Designing a nanobody against a Rhodococcus SHOCT domain-containing protein

The target is a SHOCT domain-containing protein from Rhodococcus, or possibly one domain of it. The site is a mostly helical surface with a connecting loop, where hydrophobic side chains lie among acidic and basic ones.

Target sequence: MSTVRATPDNEIAARLAAEFEGHIPKYRIEAVIAGCFADLRGIPAPDLPELGERLARQRLLDLIVRGQDMAIRAREAQLAAQHATDQYIRQVTGGSADDQIADAKALHESGAITAAEFEQLEARALEQKTLRRGEIPSR

Starting nanobody: QVQLVESGGALVQPGGSLRLSCAASGFNVGGSIFRWYRQAPGKEREWVAGMLYGDGFTSYEDSVKGRFTISRDDARNTVYLQMNSLKPEDTAVYYCNVGFEEDYWGQGTQVTVSS

Here is the predicted structure of the unmutated complex.
């Protein structure tokens, strides 16, 4: 068993809660600290309190980085799903050029497509209108 | 999967030096702690030294402080234990260990200090 006494968890938790205020709720910080000292249990290290706080800080930083990475991936997946849904809706609601141009305009205004992509979609919609109705496209 | 392989154990005379290596693979370094343990015949495994991988902070058992130094080579994914001024009581099987969510252990390397 460890020869080192239990550390003053309240002081460590208070320092880390202040350092990570607004990023990680206190209950998660306390759980990380407990896990760190469980991982250090049985180690007779003379620097155990400092070891534990430093380890907890690194794991809390890792949680923030992983959370940011997950949020980025979730937003990218959301945007991809929205694009696929928009494509499907255009496919099933028909070839109305006005509808397709309005959709493309909305995508451009939201930043989902570039101006060049918008122009390509607009041109395709106008070409399809000509073929389907026999009308010459008007702007 | 994390895998740890110790090497460098040998027979050495008192006062001699030896460097142990712990080659790691599959290692996720962020909140990990590298540790060296040793187990002498008939004794329980005891902690020798540790390094917090994230900031490089090191800590040592009192009986080895000043004689042993833990270090790392990130390019080779290897952690070292430099052991100087070796004594017969340092005779043991030395293990490296990595702790994060799960403990990972090497197979051990024998160090024998004898004339």
């Amino acid at each position: 068993m460890s020869t080192v006494r239990a550390t003053p968890d309240n002081e460590i938790a208070a320092r880390l809660a202040a350092e990570f205020e607004g990023h990680i709720p206190k209950y998660r910080i306390e759980a990380v600290i407990a896990g760190c000292f469980a991982d250090l249990r049985g180690i007779p290290a003379p620097d155990l309190p400092e070891l534990g706080e430093r380890l907890a800080r690194q794991r809390l930083l890792d949680l923030i980085v992983r959370g940011q990475d997950m949020a980025i991936r979730a937003r990218e997946a959301q945007l991809a799903a929205q694009h696929a849904t928009d494509q499907y809706i255009r496919q099933v609601t028909g070839g109305s050029a006005d509808d397709q141009i309005a959709d493309a305009k909305a995508l451009h205004e939201s930043g989902a497509i570039t101006a060049a992509e918008f122009e390509q979609l607009e041109a395709r919609a106008l070409e399809q209108k000509t073929l389907r109705r026999g009308e010459i496209p008007s702007r | 999967q994390v895998q740890l392989v110790e090497s460098g154990g040998a027979l050495v005379q008192p006062g001699g030096s030896l460097r142990l290596s712990c080659a790691a693979s599959g290692f996720n370094v962020g909140g990990s702690i590298f540790r060296w343990y040793r187990q002498a015949p008939g004794k329980e495994r005891e902690w020798v030294a540790g390094m917090l991988y994230g900031d490089g902070f090191t800590s040592y058992e009192d009986s080895v402080k000043g004689r042993f130094t833990i270090s790392r080579d990130d390019a080779r994914n290897t952690v070292y234990l430099q052991m100087n001024s070796l004594k017969p009581e340092d005779t043991a099987v030395y293990y490296c260990n990595v702790g994060f969510e799960e403990d990972y252990w090497g197979q051990g390397t024998q160090v024998t200090v004898s004339s």

Residues are numbered sequentially along each chain, without an antibody numbering scheme, and the site spans target Ala38 to Asp62. All structures and outcomes here are computed predictions, untested by experiment. Each step makes one or more substitutions in the template, the best design so far, and is compared with it. Substitutions are always in the nanobody, whose binding loops are CDR1, CDR2 and CDR3.

The first step, Gly31→Lys/Asp55→Glu/Phe100→His, scores far below the starting template. In the template, the backbone of Gly31 in CDR1 hydrogen-bonds to target Arg59 and Asp62, Asp55 in CDR2 forms a salt bridge with target Arg54, and Phe100 in CDR3 rests against target Arg59. The variant cannot be placed reliably on the target, and with all three loops altered, no single substitution can be blamed.

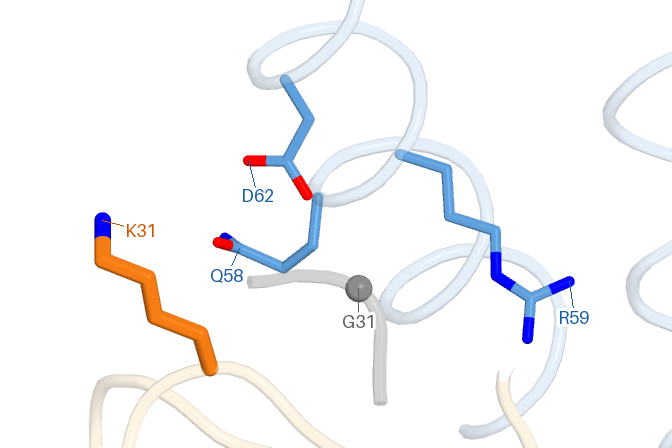
Gly31→Lys laid onto the template's pose, with the old residue in gray, the new one in orange, and target Gln58, Arg59 and Asp62 in blue. The close-ups each come from a single predicted structure, whose polar contacts are dashed; the text goes by what most predictions agree on, which may be fewer bonds.

Thr58→Arg, in CDR2, leaves predicted binding about the same. The threonine only grazes target Asp47, and the arginine finds no lasting partner. A nearby acid does not guarantee a salt bridge, and the template keeps Thr58.

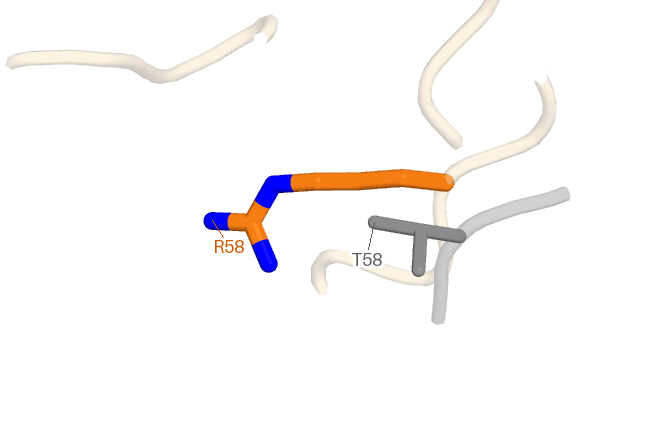
Thr58→Arg, with no target residue near enough to be drawn.

Arg35→Thr/Leu52→Ser/Ser59→Trp is predicted to diminish binding greatly. Arg35 in CDR1 normally hydrogen-bonds to the backbone of target Asp39 and leans on target Ile43. In CDR2, Leu52 lies against target Leu51, Arg54 and Leu55, while Ser59 skims the target's loop. The variant has no dependable bound structure. Shortening two contacting side chains could explain this, as could the bulk of tryptophan.

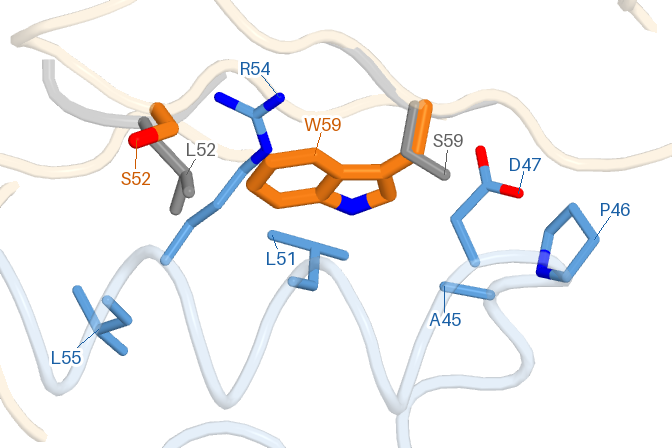
Ser59→Trp and Leu52→Ser laid onto the template's pose, near target Ala45, Pro46, Asp47, Leu51, Arg54 and Leu55.

With Gly31→Thr, the design scores level with the template. Threonine keeps the backbone hydrogen bond to target Arg59, loses the one to target Asp62, and packs against both residues. Elsewhere, nanobody Asp103 gains a salt bridge with target Arg41, and nanobody Phe57 leaves target Asp47. Gains and losses appear to cancel, and the substitution is not kept.

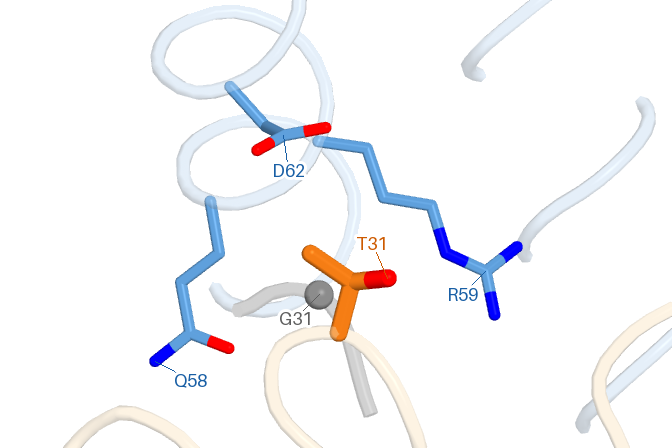
Gly31→Thr beside target Gln58, Arg59 and Asp62.

Ser59→Ile is expected to bind about as well as the template. Where serine hardly reaches the target, isoleucine meets its Ile43, Asp47 and Leu51. Nanobody Arg35 and Asp103 also engage target Arg41, while Phe57 again loses target Asp47. More contacts need not mean better predicted binding, and the starting design remains the template.

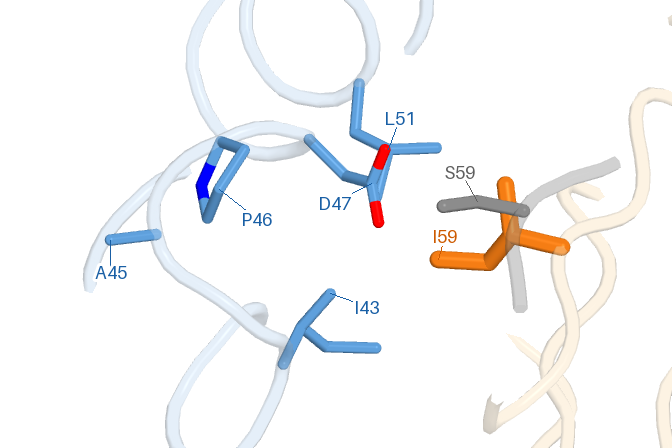
Ser59→Ile among target Ile43, Ala45, Pro46, Asp47 and Leu51.

Gly99→Arg, in CDR3, is predicted to boost binding. Glycine's backbone hydrogen bond to target Arg59 gives way to a side chain that lies along target Asp39 and forms a salt bridge with it. Nanobody Ile33 also reaches that aspartate and Ser59 settles against target Leu51, although Phe57 parts from target Asp47. Giving the acid a positive partner is a plausible source of the gain. Arg99 enters the template.

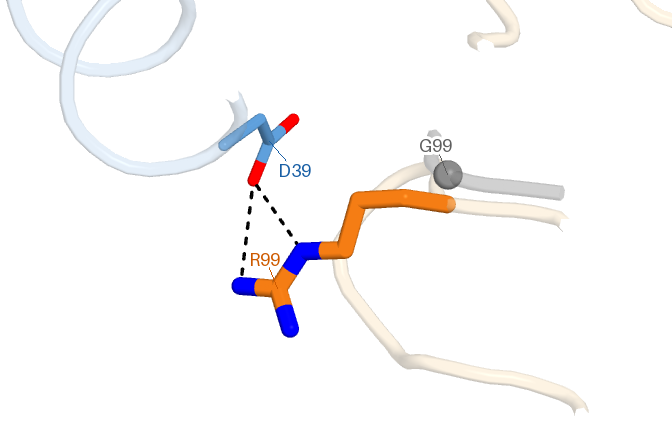
Gly99→Arg next to target Asp39.

Ser32→Ala/Arg99→Phe/Glu101→Trp scores far below this new template. Phenylalanine still touches target Asp39 but cannot pair with its charge. Ala32 and Trp101 make no stable contact, where their predecessors brush target Leu55 and Asp39 respectively, and nanobody Phe100 comes off target Arg59. The lost salt bridge and packing may both contribute, but the three substitutions cannot be separated.

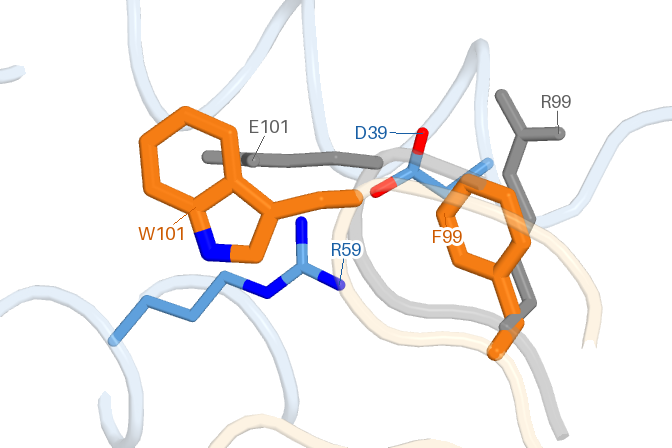
Arg99→Phe and Glu101→Trp with target Asp39 and Arg59.

The Asp55→Trp variant is expected to be a much weaker binder. It replaces the salt-bridge partner of target Arg54 with a large neutral ring system, and no convincing binding arrangement emerges. This single substitution shows that the position is sensitive, whether to lost charge, added bulk or both.

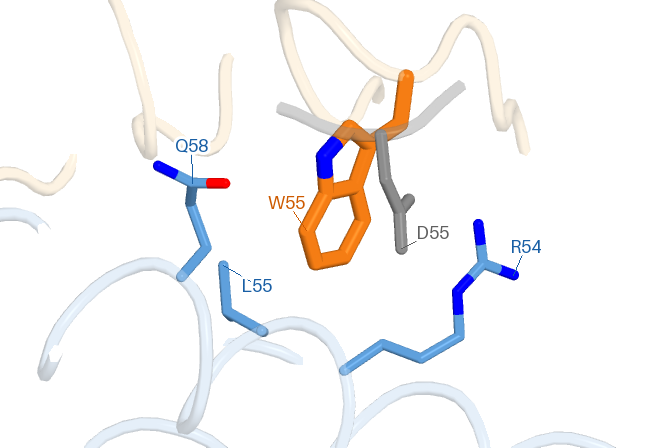
Asp55→Trp near target Arg54, Leu55 and Gln58.

Leu52→Ile scores above the template. Isoleucine retains the contacts with target Leu51, Arg54 and Leu55 and adds target Gln58. Nanobody Phe57 regains target Asp47, while Ile33 withdraws from target Asp39, Leu40 and Leu55. Leucine and isoleucine are isomers that branch at different carbons, so the benefit probably comes from shape. The template now carries Ile52 and Arg99.

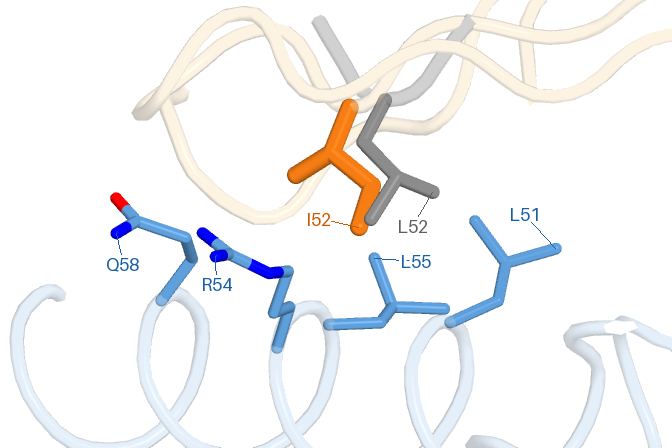
Leu52→Ile against target Leu51, Arg54, Leu55 and Gln58.

The next step, Gly30→Leu/Phe57→Gly/Ser59→Asn, is predicted to diminish binding sharply. The Phe57 ring in CDR2 covers target Asp47, Glu50, Leu51 and Arg54, whereas glycine scarcely reaches the last of these. Ser59 by now hydrogen-bonds to target Asp47 and contacts target Leu51, but asparagine makes only glancing contact. Leu30 gains packing against target Asp62 and Ile33 recovers its contacts, yet these evidently fail to compensate. Losing the ring is a likely cause, though it is not tested alone.

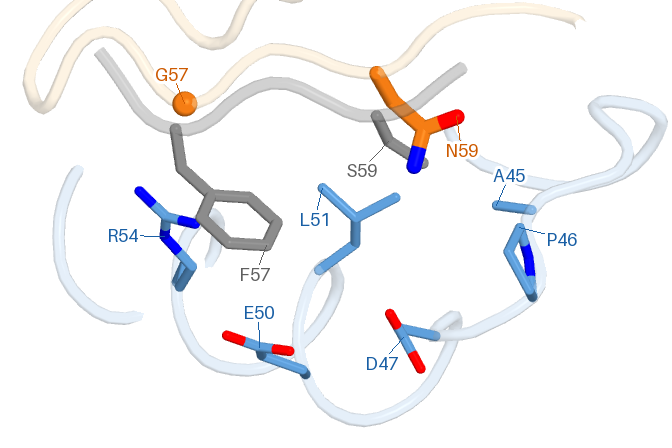
Phe57→Gly and Ser59→Asn with target Ala45, Pro46, Asp47, Glu50, Leu51 and Arg54.

Gly31→His scores far below the template. The variant yields no trustworthy complex in which to check glycine's hydrogen bonds to target Arg59 and Asp62. Since threonine is tolerated earlier, the trouble may be fitting a ring so close to the target helix.

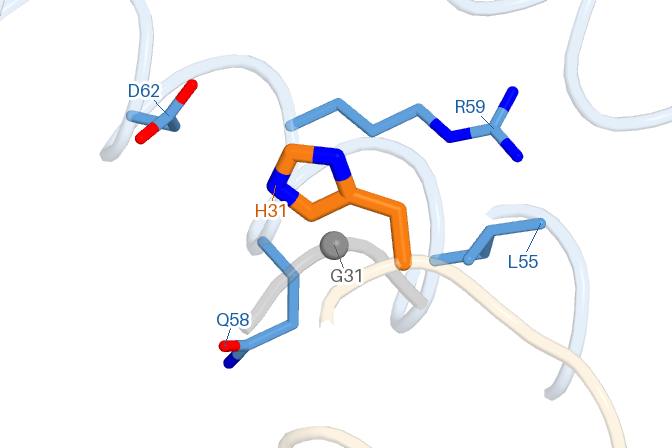
Gly31→His near target Leu55, Gln58, Arg59 and Asp62.

Gly31→Gln/Phe57→Tyr/Arg99→Asn gives a design expected to be a far weaker binder. It puts a long side chain at the CDR1 backbone contact, adds a hydroxyl to the CDR2 ring, and removes the charge facing target Asp39. Its position on the target is too uncertain for contacts to show which change matters.

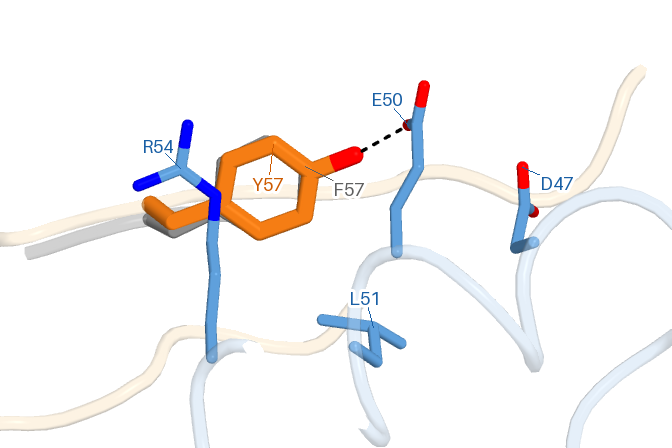
Phe57→Tyr with target Asp47, Glu50, Leu51 and Arg54.

Ile52→Tyr is predicted to diminish binding severely. Isoleucine nestles against target Leu51, Arg54, Leu55 and Gln58, while the tyrosine variant finds no well-defined placement. A long ring with a polar tip probably does not fit a space suited to a compact aliphatic group. Ile52 stays.

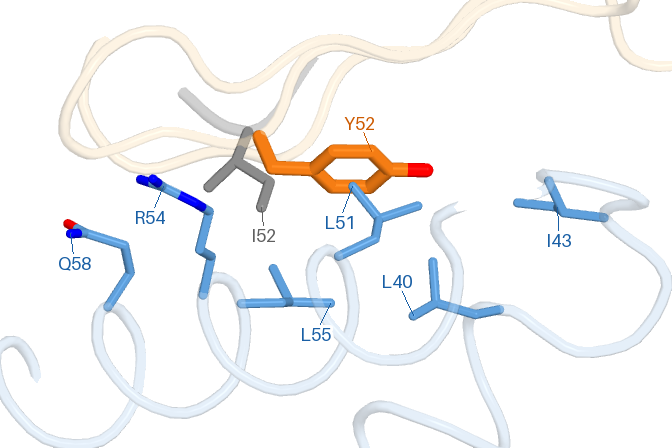
Ile52→Tyr laid onto the template's pose, among target Leu40, Ile43, Leu51, Arg54, Leu55 and Gln58.

With Gly31→Glu, the design scores far below the template. Glutamate preserves the backbone hydrogen bond to target Arg59 and even forms a salt bridge with target Arg66. However, it loses the hydrogen bond to target Asp62 and brings its negative charge close to that acid. The repulsion plausibly outweighs the new pairing, a reminder to check every neighbour of an added charge.

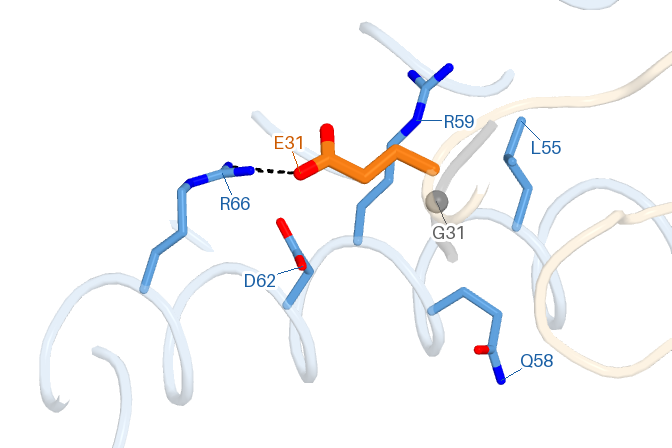
Gly31→Glu with target Leu55, Gln58, Arg59, Asp62 and Arg66.

The Gly31→Ile/Phe57→Tyr/Glu101→Gly variant is expected to be a stronger binder. Ile31, uncharged and beta-branched like threonine, keeps the backbone hydrogen bond to target Arg59 and packs against it and target Asp62. Tyr57 preserves most of the ring's contacts and adds hydrogen bonds to target Asp47 and Glu50. Glu101 has no consistent partner, whereas Gly101 hydrogen-bonds through its backbone to target Asp39. Meanwhile, nanobody Arg99 trades its salt bridge for a hydrogen bond to the backbone of target Ala38, and Ile33 returns to target Leu40. The credit belongs to the combination, and all three substitutions enter the template.

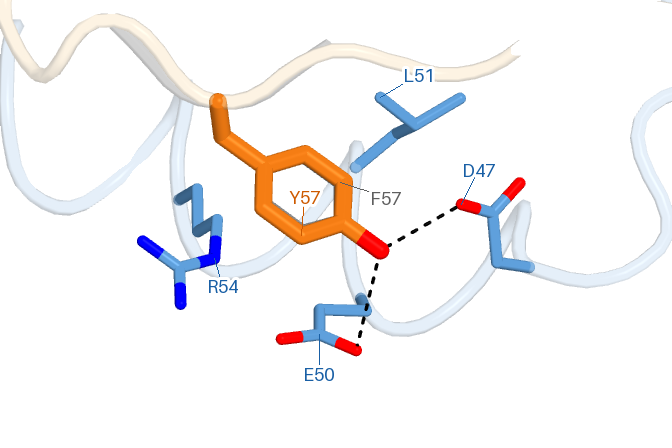
Phe57→Tyr beside target Asp47, Glu50, Leu51 and Arg54.

Ile33→Val, in CDR1, makes no appreciable difference to predicted binding. The smaller side chain still meets target Leu40 and also touches target Leu55. Either branched residue seems to serve this hydrophobic patch, and the template retains isoleucine.

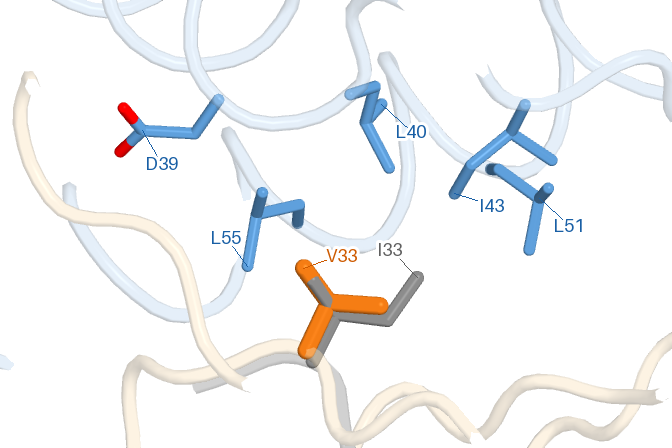
Ile33→Val among target Asp39, Leu40, Ile43, Leu51 and Leu55.

Gly54→Ala, in CDR2, scores on a par with the template. The methyl group firms up a marginal contact with target Gln58, and nanobody Asn28 gains a hydrogen bond to target Asp62, but Ile52 loses target Arg54. The exchange appears even, and Gly54 remains.

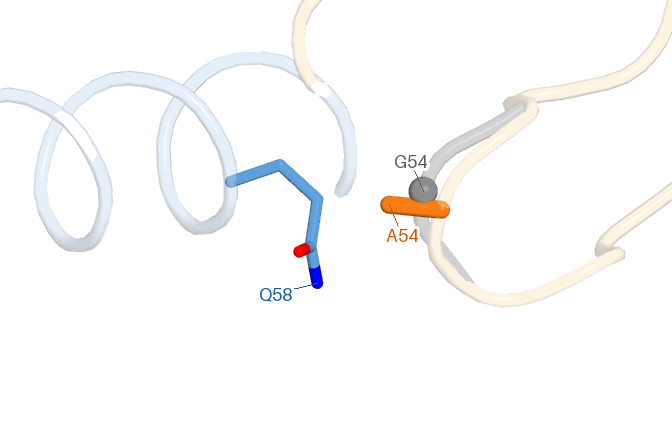
Gly54→Ala next to target Gln58.

The best design overall carries Gly31→Ile/Leu52→Ile/Phe57→Tyr/Gly99→Arg/Glu101→Gly. It scores far above the starting nanobody, although its interface is predicted with only moderate confidence.

Final nanobody: QVQLVESGGALVQPGGSLRLSCAASGFNVGISIFRWYRQAPGKEREWVAGMIYGDGYTSYEDSVKGRFTISRDDARNTVYLQMNSLKPEDTAVYYCNVRFGEDYWGQGTQVTVSS

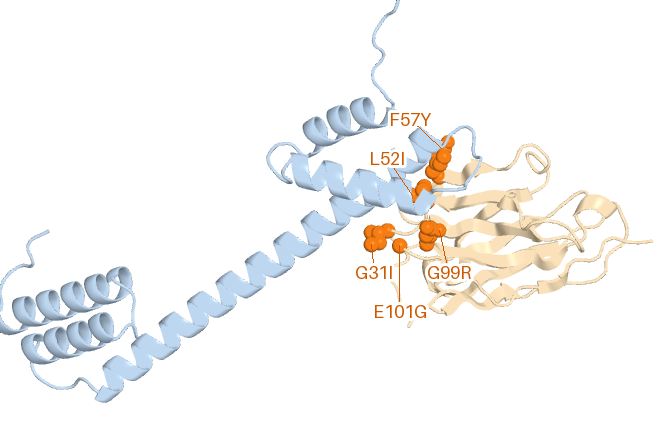
The final complex, with the target in pale blue, the nanobody in pale orange, and side chains that differ from the start as orange spheres.

Against this target, the predictions favor a CDR2 that covers the surface around target Leu51, Arg54 and Leu55. That means a compact hydrophobic side chain at nanobody position 52, preferably isoleucine, an aspartate at 55 facing target Arg54, and an aromatic ring at 57, where tyrosine can also hydrogen-bond to target Asp47 and Glu50. In CDR3, they favor arginine at 99 beside target Ala38 and Asp39, accompanied in the best design by glycine at 101. Position 31 supplies a backbone hydrogen bond to target Arg59 and accepts glycine, threonine or isoleucine. Nanobody Arg35 and framework Trp47 contact the loop around target Ile43 in both the starting and final designs, though neither is tested alone.

The predictions disfavor histidine or glutamate at 31, tyrosine at 52 and tryptophan at 55. Evidence from combined substitutions also argues against removing the ring at 57 or the arginine at 99. The single substitutions tried at 33, 54, 58 and 59 are tolerated but bring no predicted gain.